# Swapping residues in a nanobody against an ArsR-type domain

The target is an HTH arsR-type domain-containing protein from Candidatus Solincola, and the binder is a nanobody. Residues are numbered sequentially along each chain, not by an antibody scheme.

Target sequence: MIGNPCGVNEGTDTECPGDRLLHLPDIDEQALAAAADTHKALSDETRLKILAYLQGGELCVCEIVEALGKPQSTVSHHLFLLQNAGLIRSRKQGRWIMYSINDEVFDQRSVFLGGAVS

Starting nanobody: EVKLVESGGGLVQPGGSLRLSCAASGSIYGPAWMGWYRQTPGKQRDLVADIDVQGRADYGDSVKGRFTISRDNTKNTVYLQMNSLKPEDTAVYYCYGIDFSSNEYWGQGTQVTVSS

Modelled complex:
Amino acid sequence: MIGNPCGVNEGTDTECPGDRLLHLPDIDEQALAAAADTHKALSDETRLKILAYLQGGELCVCEIVEALGKPQSTVSHHLFLLQNAGLIRSRKQGRWIMYSINDEVFDQRSVFLGGAVS
Amino acid sequence: EVKLVESGGGLVQPGGSLRLSCAASGSIYGPAWMGWYRQTPGKQRDLVADIDVQGRADYGDSVKGRFTISRDNTKNTVYLQMNSLKPEDTAVYYCYGIDFSSNEYWGQGTQVTVSS
Repeated sequence: MIGNPCGVNEGTDTECPGDRLLHLPDIDEQALAAAADTHKALSDETRLKILAYLQGGELCVCEIVEALGKPQSTVSHHLFLLQNAGLIRSRKQGRWIMYSINDEVFDQRSVFLGGAVS
Repeated sequence: EVKLVESGGGLVQPGGSLRLSCAASGSIYGPAWMGWYRQTPGKQRDLVADIDVQGRADYGDSVKGRFTISRDNTKNTVYLQMNSLKPEDTAVYYCYGIDFSSNEYWGQGTQVTVSS
């Protein structure tokens, strides 16, 4: 009998229970990477504020700058990170870019693992 | 400061194909939107196609189904594949970009001529 490194009892070896490796889900590595990128983009207080402001409708960069009280270059960097992760969309209106929430991503199931587990 | 460098224009016969490219430099993460406008003498610049960082593309009505825009974010480069070219596609094609702060950038333009 081979001892179980996952479970430790003083004075005895314990087998790891079950055959859970036979029942593990298949992983879509591309979807998992996308989900990780989404969570990285969400892991910032300023980006969460931007998302909260956008829940009320489209905003341009100048409105977001005013609401946050941060430099425009800083806000533009956050907008890039959010759009690159697919969390926001942009729309051209004349010479301005209008930003909005990407509703497709904010389904609760999609944000958690993004369909990476089947 | 973003700079746009265009290539790929030229003379082609009707029904032919060309591929334009435009590289953006001077930014860590290229423009929010990149694409192409075209202009014939005496007319305003018209949208041909543009594409965002996520690959969402818009096309002018006269080029839908014939032109395809694509974007390589690792090179900050946009490509316009122009198929089934017609004499009315003859124009100067300008690379266009707009950054996340809504600053506009334009290339110098490249001539595309479609004639027999």

ArsR-family proteins are typically DNA-binding repressors. The site combines helix residues, from Val61 to Gln83, with strand residues, from Ile88 to Tyr99, and the loop residue Arg95. Arg89, Arg91, Lys92 and Arg95 make much of it positively charged, while Val61, Leu79, Phe80 and Ile97 offer greasy surface.

In the starting model, the binder's CDR1 placed Tyr29 against the target's His77 and Phe80, and Trp33 beside Ser90 and Lys92. In CDR2, Asp50 formed a salt bridge with Lys92, and Asp52 and Gln54 hydrogen-bonded around Gln83. In CDR3, Phe100 sat among Ser76, Leu79, Phe80, Gln83 and Tyr99, flanked by Ile98, Ser101 and Ser102.

Every structure and every verdict below was computed; no laboratory measurement of affinity supports them. Each candidate is compared with the current lead, which at first is the starting design.

## Candidate 1: I98R

This swap put arginine at position 98 in CDR3. Computed binding went down, so the starting design remained the current lead. Ile98 had packed on the target's Ile97. Arg98 kept that contact, added Arg95, and hydrogen-bonded to the backbone of Gly94 and Arg95; the binder's Asp58 also gained a salt bridge with Lys92. More contacts did not mean a better prediction. One likely reason is that a positive charge was brought to a surface already rich in them.

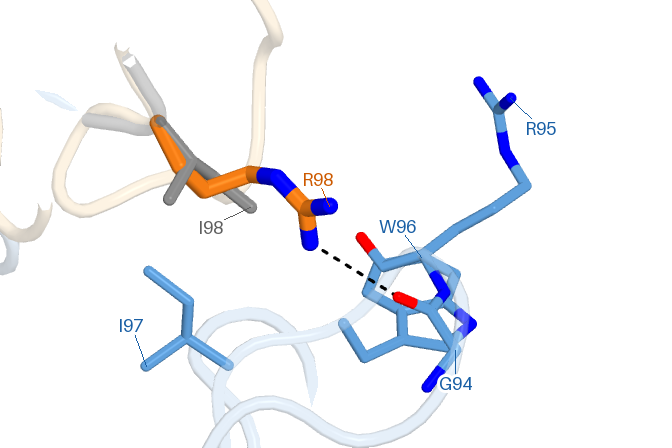
I98R, with the old side chain in gray, the new one in orange and the target's Gly94, Arg95, Trp96 and Ile97 in blue. In every panel, a dashed line is a polar contact in that particular model; the description keeps to bonds found in a majority of the models.

## Candidate 2: S102E

Here glutamate replaced serine near the end of CDR3. The model rated the candidate less likely to bind, and the lead did not change. Ser102 had touched Trp96 and hydrogen-bonded to the backbone of Ile97. Glu102 kept both interactions and also reached Val61 and Ile97, but neighboring Ser101 lost its hydrogen bond to Gln72. Negative charge should suit this basic region, so the side chain's size may be what counted against it.

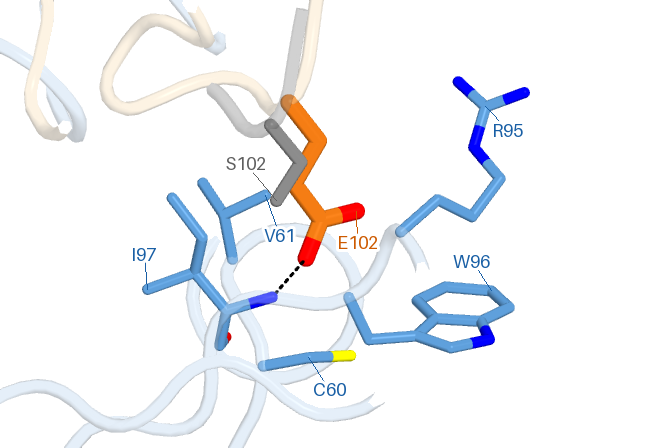
S102E, shown with the target's Cys60, Val61, Arg95, Trp96 and Ile97.

## Candidate 3: S101H

Next door, histidine took the place of Ser101. By the model, this too was less likely to bind, and the starting design stayed in front. Ser101 had hydrogen-bonded to Gln72 and Ser76. His101 still bonded to Ser76, bonded to the backbone of Gln72, and now packed on Val61, while the binder's Phe100 lost its contact with Gln83. A polar ring may be a poor partner for greasy Val61.

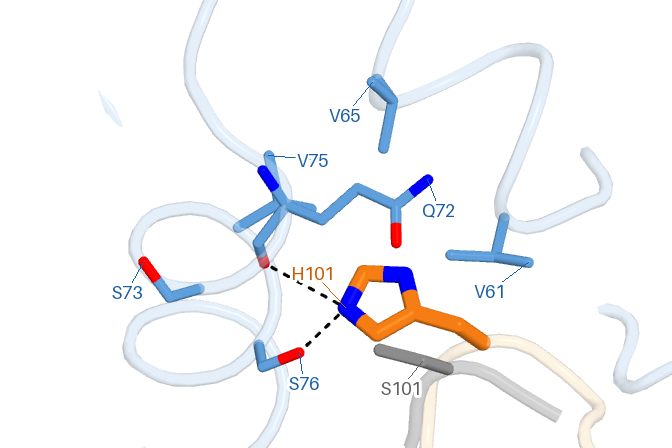
S101H, shown with the target's Val61, Val65, Gln72, Ser73, Val75 and Ser76.

## Candidate 4: F100I

This swap exchanged the aromatic ring at the center of CDR3 for a smaller, branched side chain. Computed binding dropped sharply, and the lead was unchanged. Phe100 had packed on Ser76, Leu79, Phe80, Gln83 and Tyr99, with its backbone hydrogen-bonded to Tyr99. For Ile100 the model could not settle on a reliable placement, so no new contacts can be read. The loss of a broad, flat ring is the simplest explanation.

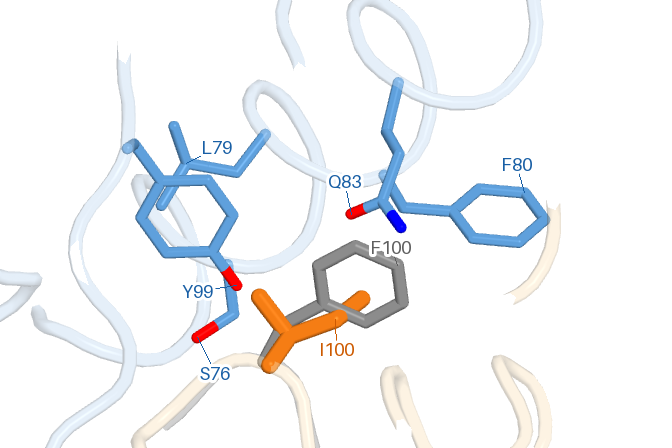
F100I, shown with the target's Ser76, Leu79, Phe80, Gln83 and Tyr99.

## Candidate 5: S101I

Position 101 was tried again, this time with isoleucine. Computed binding went up, and this candidate became the current lead. The hydrogen bonds from Ser101 to Gln72 and Ser76 disappeared; in their place, Ile101 packed on Val61, Gln72 and Ser76. Phe100 lost its packing on Tyr99. Greasy contact with Val61 probably repaid the lost hydrogen bonds, which would also fit the poorer showing of polar histidine here.

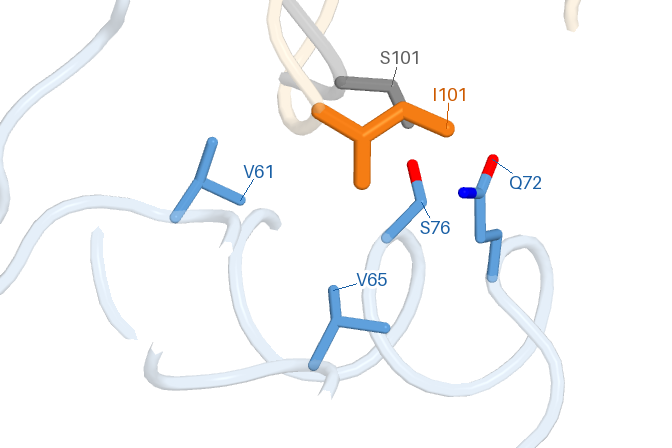
S101I, shown with the target's Val61, Val65, Gln72 and Ser76.

## Candidate 6: F100I, now beside Ile101

The earlier swap at position 100 was repeated in the new lead. The prediction again fell a long way, and the lead with Ile101 was kept. Phe100 had been covering Ser76, Leu79, Phe80 and Gln83, and its backbone still bonded to Tyr99. Once more, Ile100 had no dependable modelled position. A greasy neighbor at 101 evidently did not make up for the missing ring.

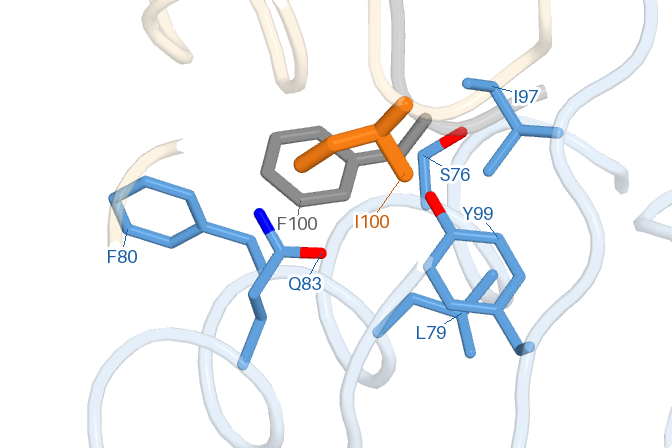
F100I in the lead carrying Ile101, shown with the target's Ser76, Leu79, Phe80, Gln83, Ile97 and Tyr99.

## Candidate 7: Y29F, I98V and S102F

Three swaps came together, one in CDR1 and two in CDR3. The model judged the combination far less likely to bind, so the lead stood. Before, Tyr29 had hydrogen-bonded to His77 and packed on it and Phe80, Ile98 had touched Ile97, and Ser102 had held Trp96 and the backbone of Ile97. None of the replacements was placed with confidence. Bulky Phe102 is a plausible culprit, but the three effects cannot be separated.

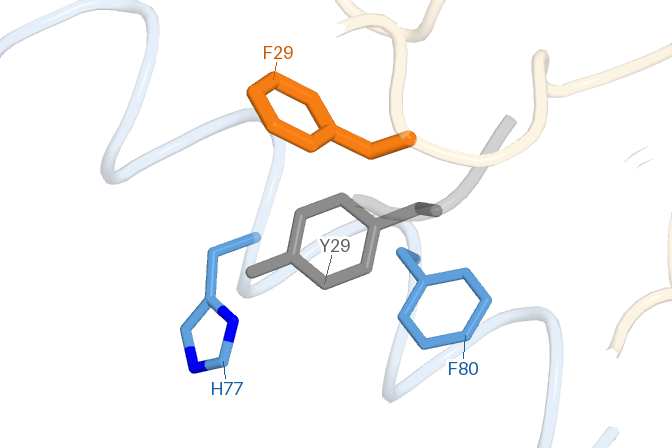
Y29F, laid onto the earlier design's pose, with the target's His77 and Phe80.

## Candidate 8: Y29D

Aspartate now replaced the CDR1 tyrosine. Computed binding rose, and the current lead became the version with Asp29 and Ile101. The listed contacts were the same before and after: a hydrogen bond to His77, and packing on His77 and Phe80. They therefore do not explain the gain. A negative charge beside a histidine, which can carry positive charge, may have helped.

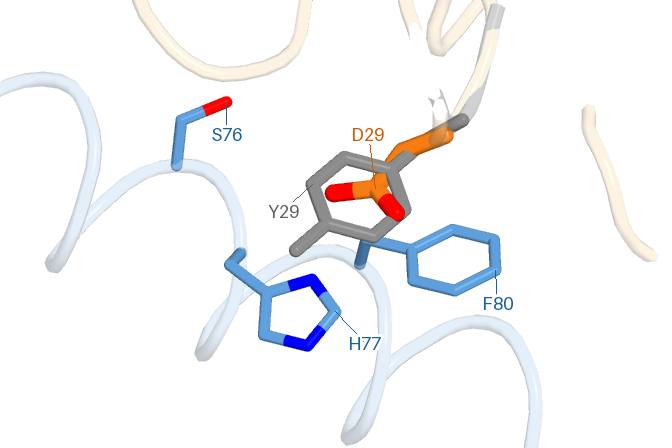
Y29D, shown with the target's Ser76, His77 and Phe80.

## Candidate 9: I98N, D99Y and E104Q

All three of these swaps fell in CDR3. The prediction was much worse, and the lead was retained. Ile98 had packed on Ile97, while Asp99 and Glu104 had only grazed Ile97 and Arg95. The new side chains had no trustworthy pose. The set removed one greasy contact and two negative charges near a basic surface, either of which could hurt; the trial cannot say which mattered.

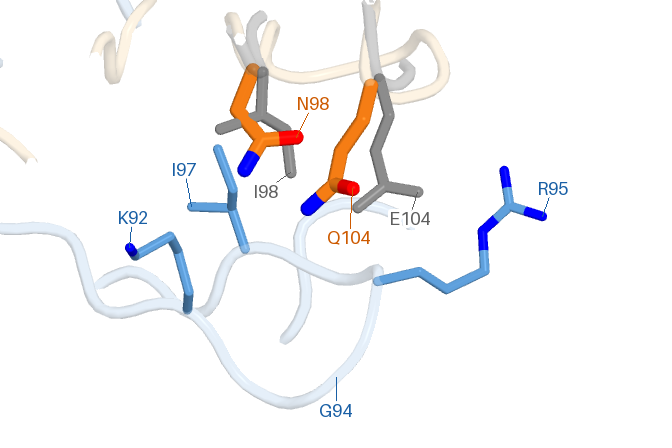
I98N and E104Q, laid onto the earlier design's pose, with the target's Lys92, Gly94, Arg95 and Ile97.

## Candidate 10: Q54N, Y96E and I98L

This candidate joined one CDR2 swap to two in CDR3. It came out more likely to bind, by the model, and all three swaps passed into the current lead. Asn54 hydrogen-bonded to both the side chain and backbone of Gln83, giving up Gln54's contacts with Asn84 and Gly86. Tyr96 had scarcely met Lys92, whereas Glu96 formed a salt bridge with it. Leu98 packed on Lys92 as well as Ile97. Elsewhere, Trp33 gained Ile97 and Tyr37 a hydrogen bond to Lys92. The new charge pair is an attractive explanation, but the credit belongs to the set.

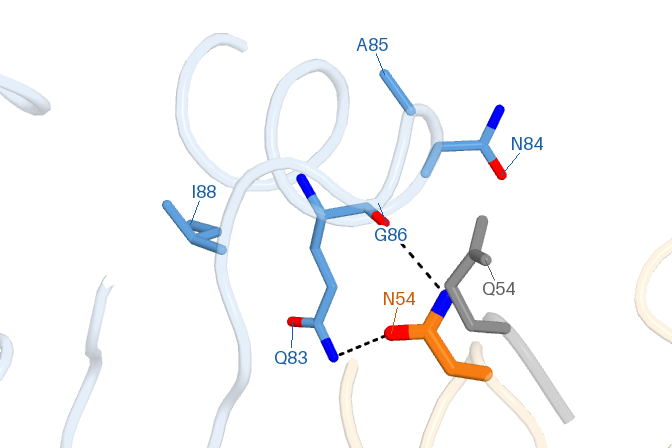
Q54N, shown with the target's Gln83, Asn84, Ala85, Gly86 and Ile88.

## Candidate 11: L98K

Lysine was tried where the lead had Leu98. Computed binding hardly moved, and the lead kept its leucine. Lys98 still packed on Lys92 and Ile97, and added a hydrogen bond to the backbone of Arg95. That bond may have offset the cost of another positive charge beside Lys92.

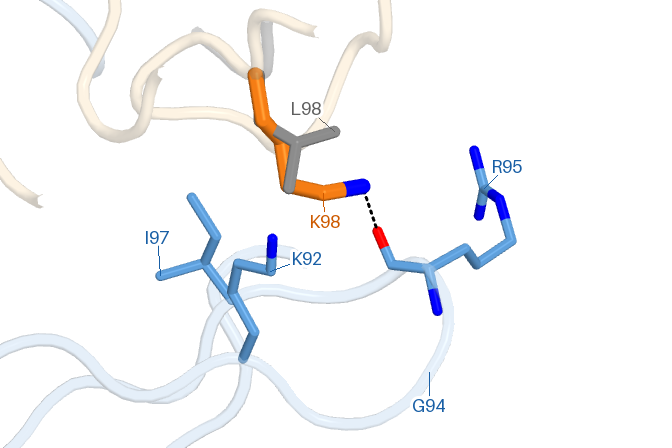
L98K, shown with the target's Lys92, Gly94, Arg95 and Ile97.

## Candidate 12: F100Y

This swap added a hydroxyl group to the central ring. The model saw essentially no difference, and Phe100 stayed in the lead. Tyr100 kept the packing on Ser76, Leu79, Phe80 and Gln83 and the backbone bond to Tyr99, while Trp33 gained contact with Ser90. Preserving the aromatic ring seems to be what made the swap tolerable.

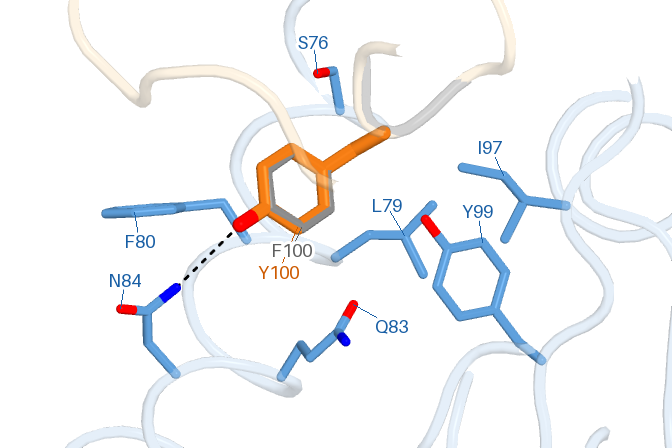
F100Y, shown with the target's Ser76, Leu79, Phe80, Gln83, Asn84, Ile97 and Tyr99.

## Candidate 13: W33R, D50L and F100Y

The tyrosine swap returned with one change in CDR1 and another in CDR2. Predicted binding collapsed, and the lead was untouched. Trp33 had bonded to Ser90 and packed on Arg91, Lys92 and Ile97; Asp50 had paired with Lys92. No new side chain was confidently placed. Since F100Y alone was neutral, suspicion falls on the other two, which together added a positive charge and removed a negative one beside Arg91 and Lys92.

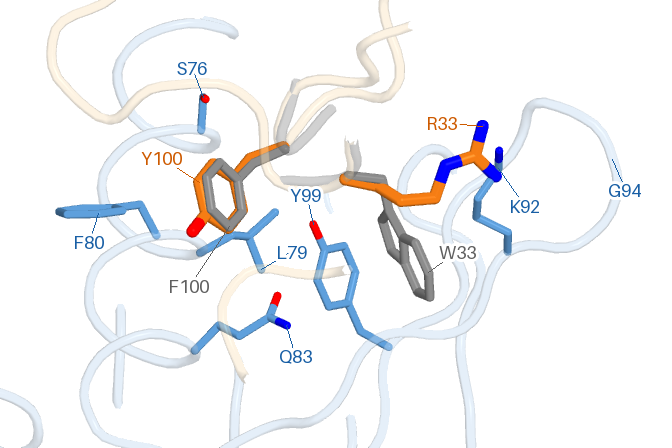
F100Y and W33R, laid onto the earlier design's pose, with the target's Ser76, Leu79, Phe80, Gln83, Lys92, Gly94 and Tyr99.

## Candidate 14: D29N, E96Y and F100W

One CDR1 swap was combined with two in CDR3. The result was less likely to bind, by the model, and the lead held. Asn29 kept its bond to His77 but lost the packing there. Tyr96 gave up the salt bridge with Lys92. Trp100 kept Phe100's contacts and added Tyr99, and Glu104 gained Arg95. Losing two negative charges may outweigh those additions, though tryptophan's own effect remains unknown.

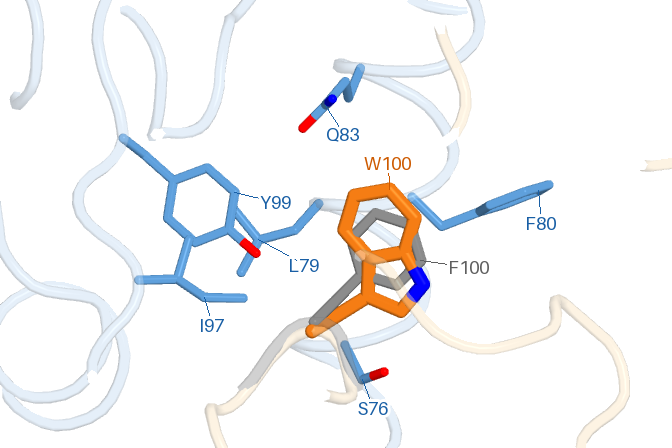
F100W, shown with the target's Ser76, Leu79, Phe80, Gln83, Ile97 and Tyr99.

## Candidate 15: S102T

Threonine is serine with one extra methyl group. Even so, computed binding fell steeply, and Ser102 was kept. Thr102 packed on Val61, Trp96 and Ile97, but the hydrogen bond to the backbone of Ile97 was gone. There may be little room for anything larger than serine here.

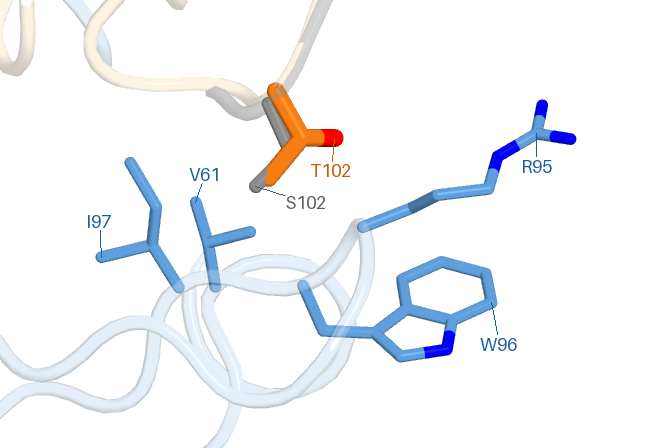
S102T, shown with the target's Val61, Arg95, Trp96 and Ile97.

## Candidate 16: A32Y

In CDR1, tyrosine replaced a small alanine. The model marked the candidate down heavily, and the lead stayed put. Ala32 had made only marginal contact with Ile97 and Tyr99, and Tyr32 had no reliable pose. A large ring probably crowds this spot.

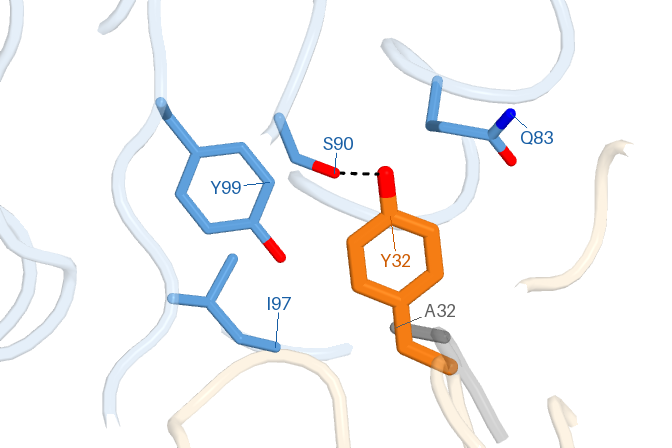
A32Y, shown with the target's Gln83, Ser90, Ile97 and Tyr99.

## Candidate 17: S102R

Arginine was the next residue tried at position 102. The predicted loss was large, and the lead again kept serine. Arg102 packed on Val61, Trp96 and Ile97 but lacked the bond to Ile97's backbone, and Trp33 lost its contact with Ile97. Both size and positive charge plausibly count against it.

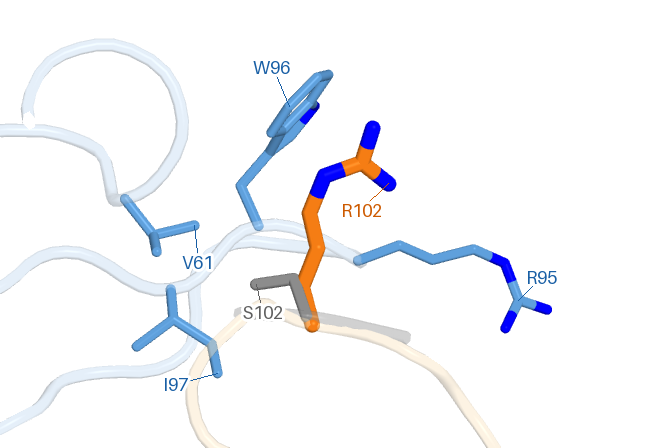
S102R, shown with the target's Val61, Arg95, Trp96 and Ile97.

## The overall best

The best design was the lead set by candidate 10. It carries Y29D, Q54N, Y96E, I98L and S101I, and its computed binding is far above that of the starting design.

Final nanobody: EVKLVESGGGLVQPGGSLRLSCAASGSIDGPAWMGWYRQTPGKQRDLVADIDVNGRADYGDSVKGRFTISRDNTKNTVYLQMNSLKPEDTAVYYCEGLDFISNEYWGQGTQVTVSS

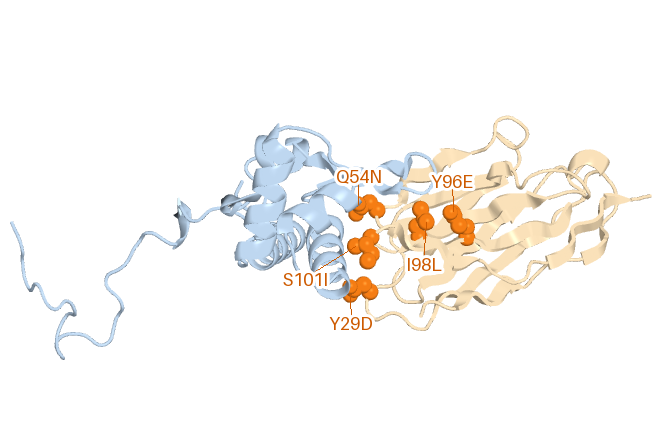
The whole final complex, with the target in pale blue, the binder in pale orange and the side chains that differ from the start as orange spheres.

## What this target wants from a binder

The predictions favor an aromatic residue at 100, set among Ser76, Leu79, Phe80 and Gln83. Phenylalanine and tyrosine scored alike, isoleucine failed twice, and tryptophan was tested only in company. At 101, greasy isoleucine beside Val61 was favored over serine or histidine.

Near Lys92, negative charge looks useful: Asp50 and Glu96 both pair with it in the final model, though neither was tested alone. Aspartate at 29, beside His77, was favored on its own. Trp33 and Asn54 also belong to the final interface, but their separate contributions are unproven.

Position 98 is more forgiving. Leucine and lysine came out level in the later lead, while arginine was worse than isoleucine in the starting design. Position 102 is strict: serine beat glutamate, threonine and arginine, so bulk is best avoided there, and probably at 32 too. Finally, extra contacts alone are a poor guide, since several candidates gained them and still fell in the predictions.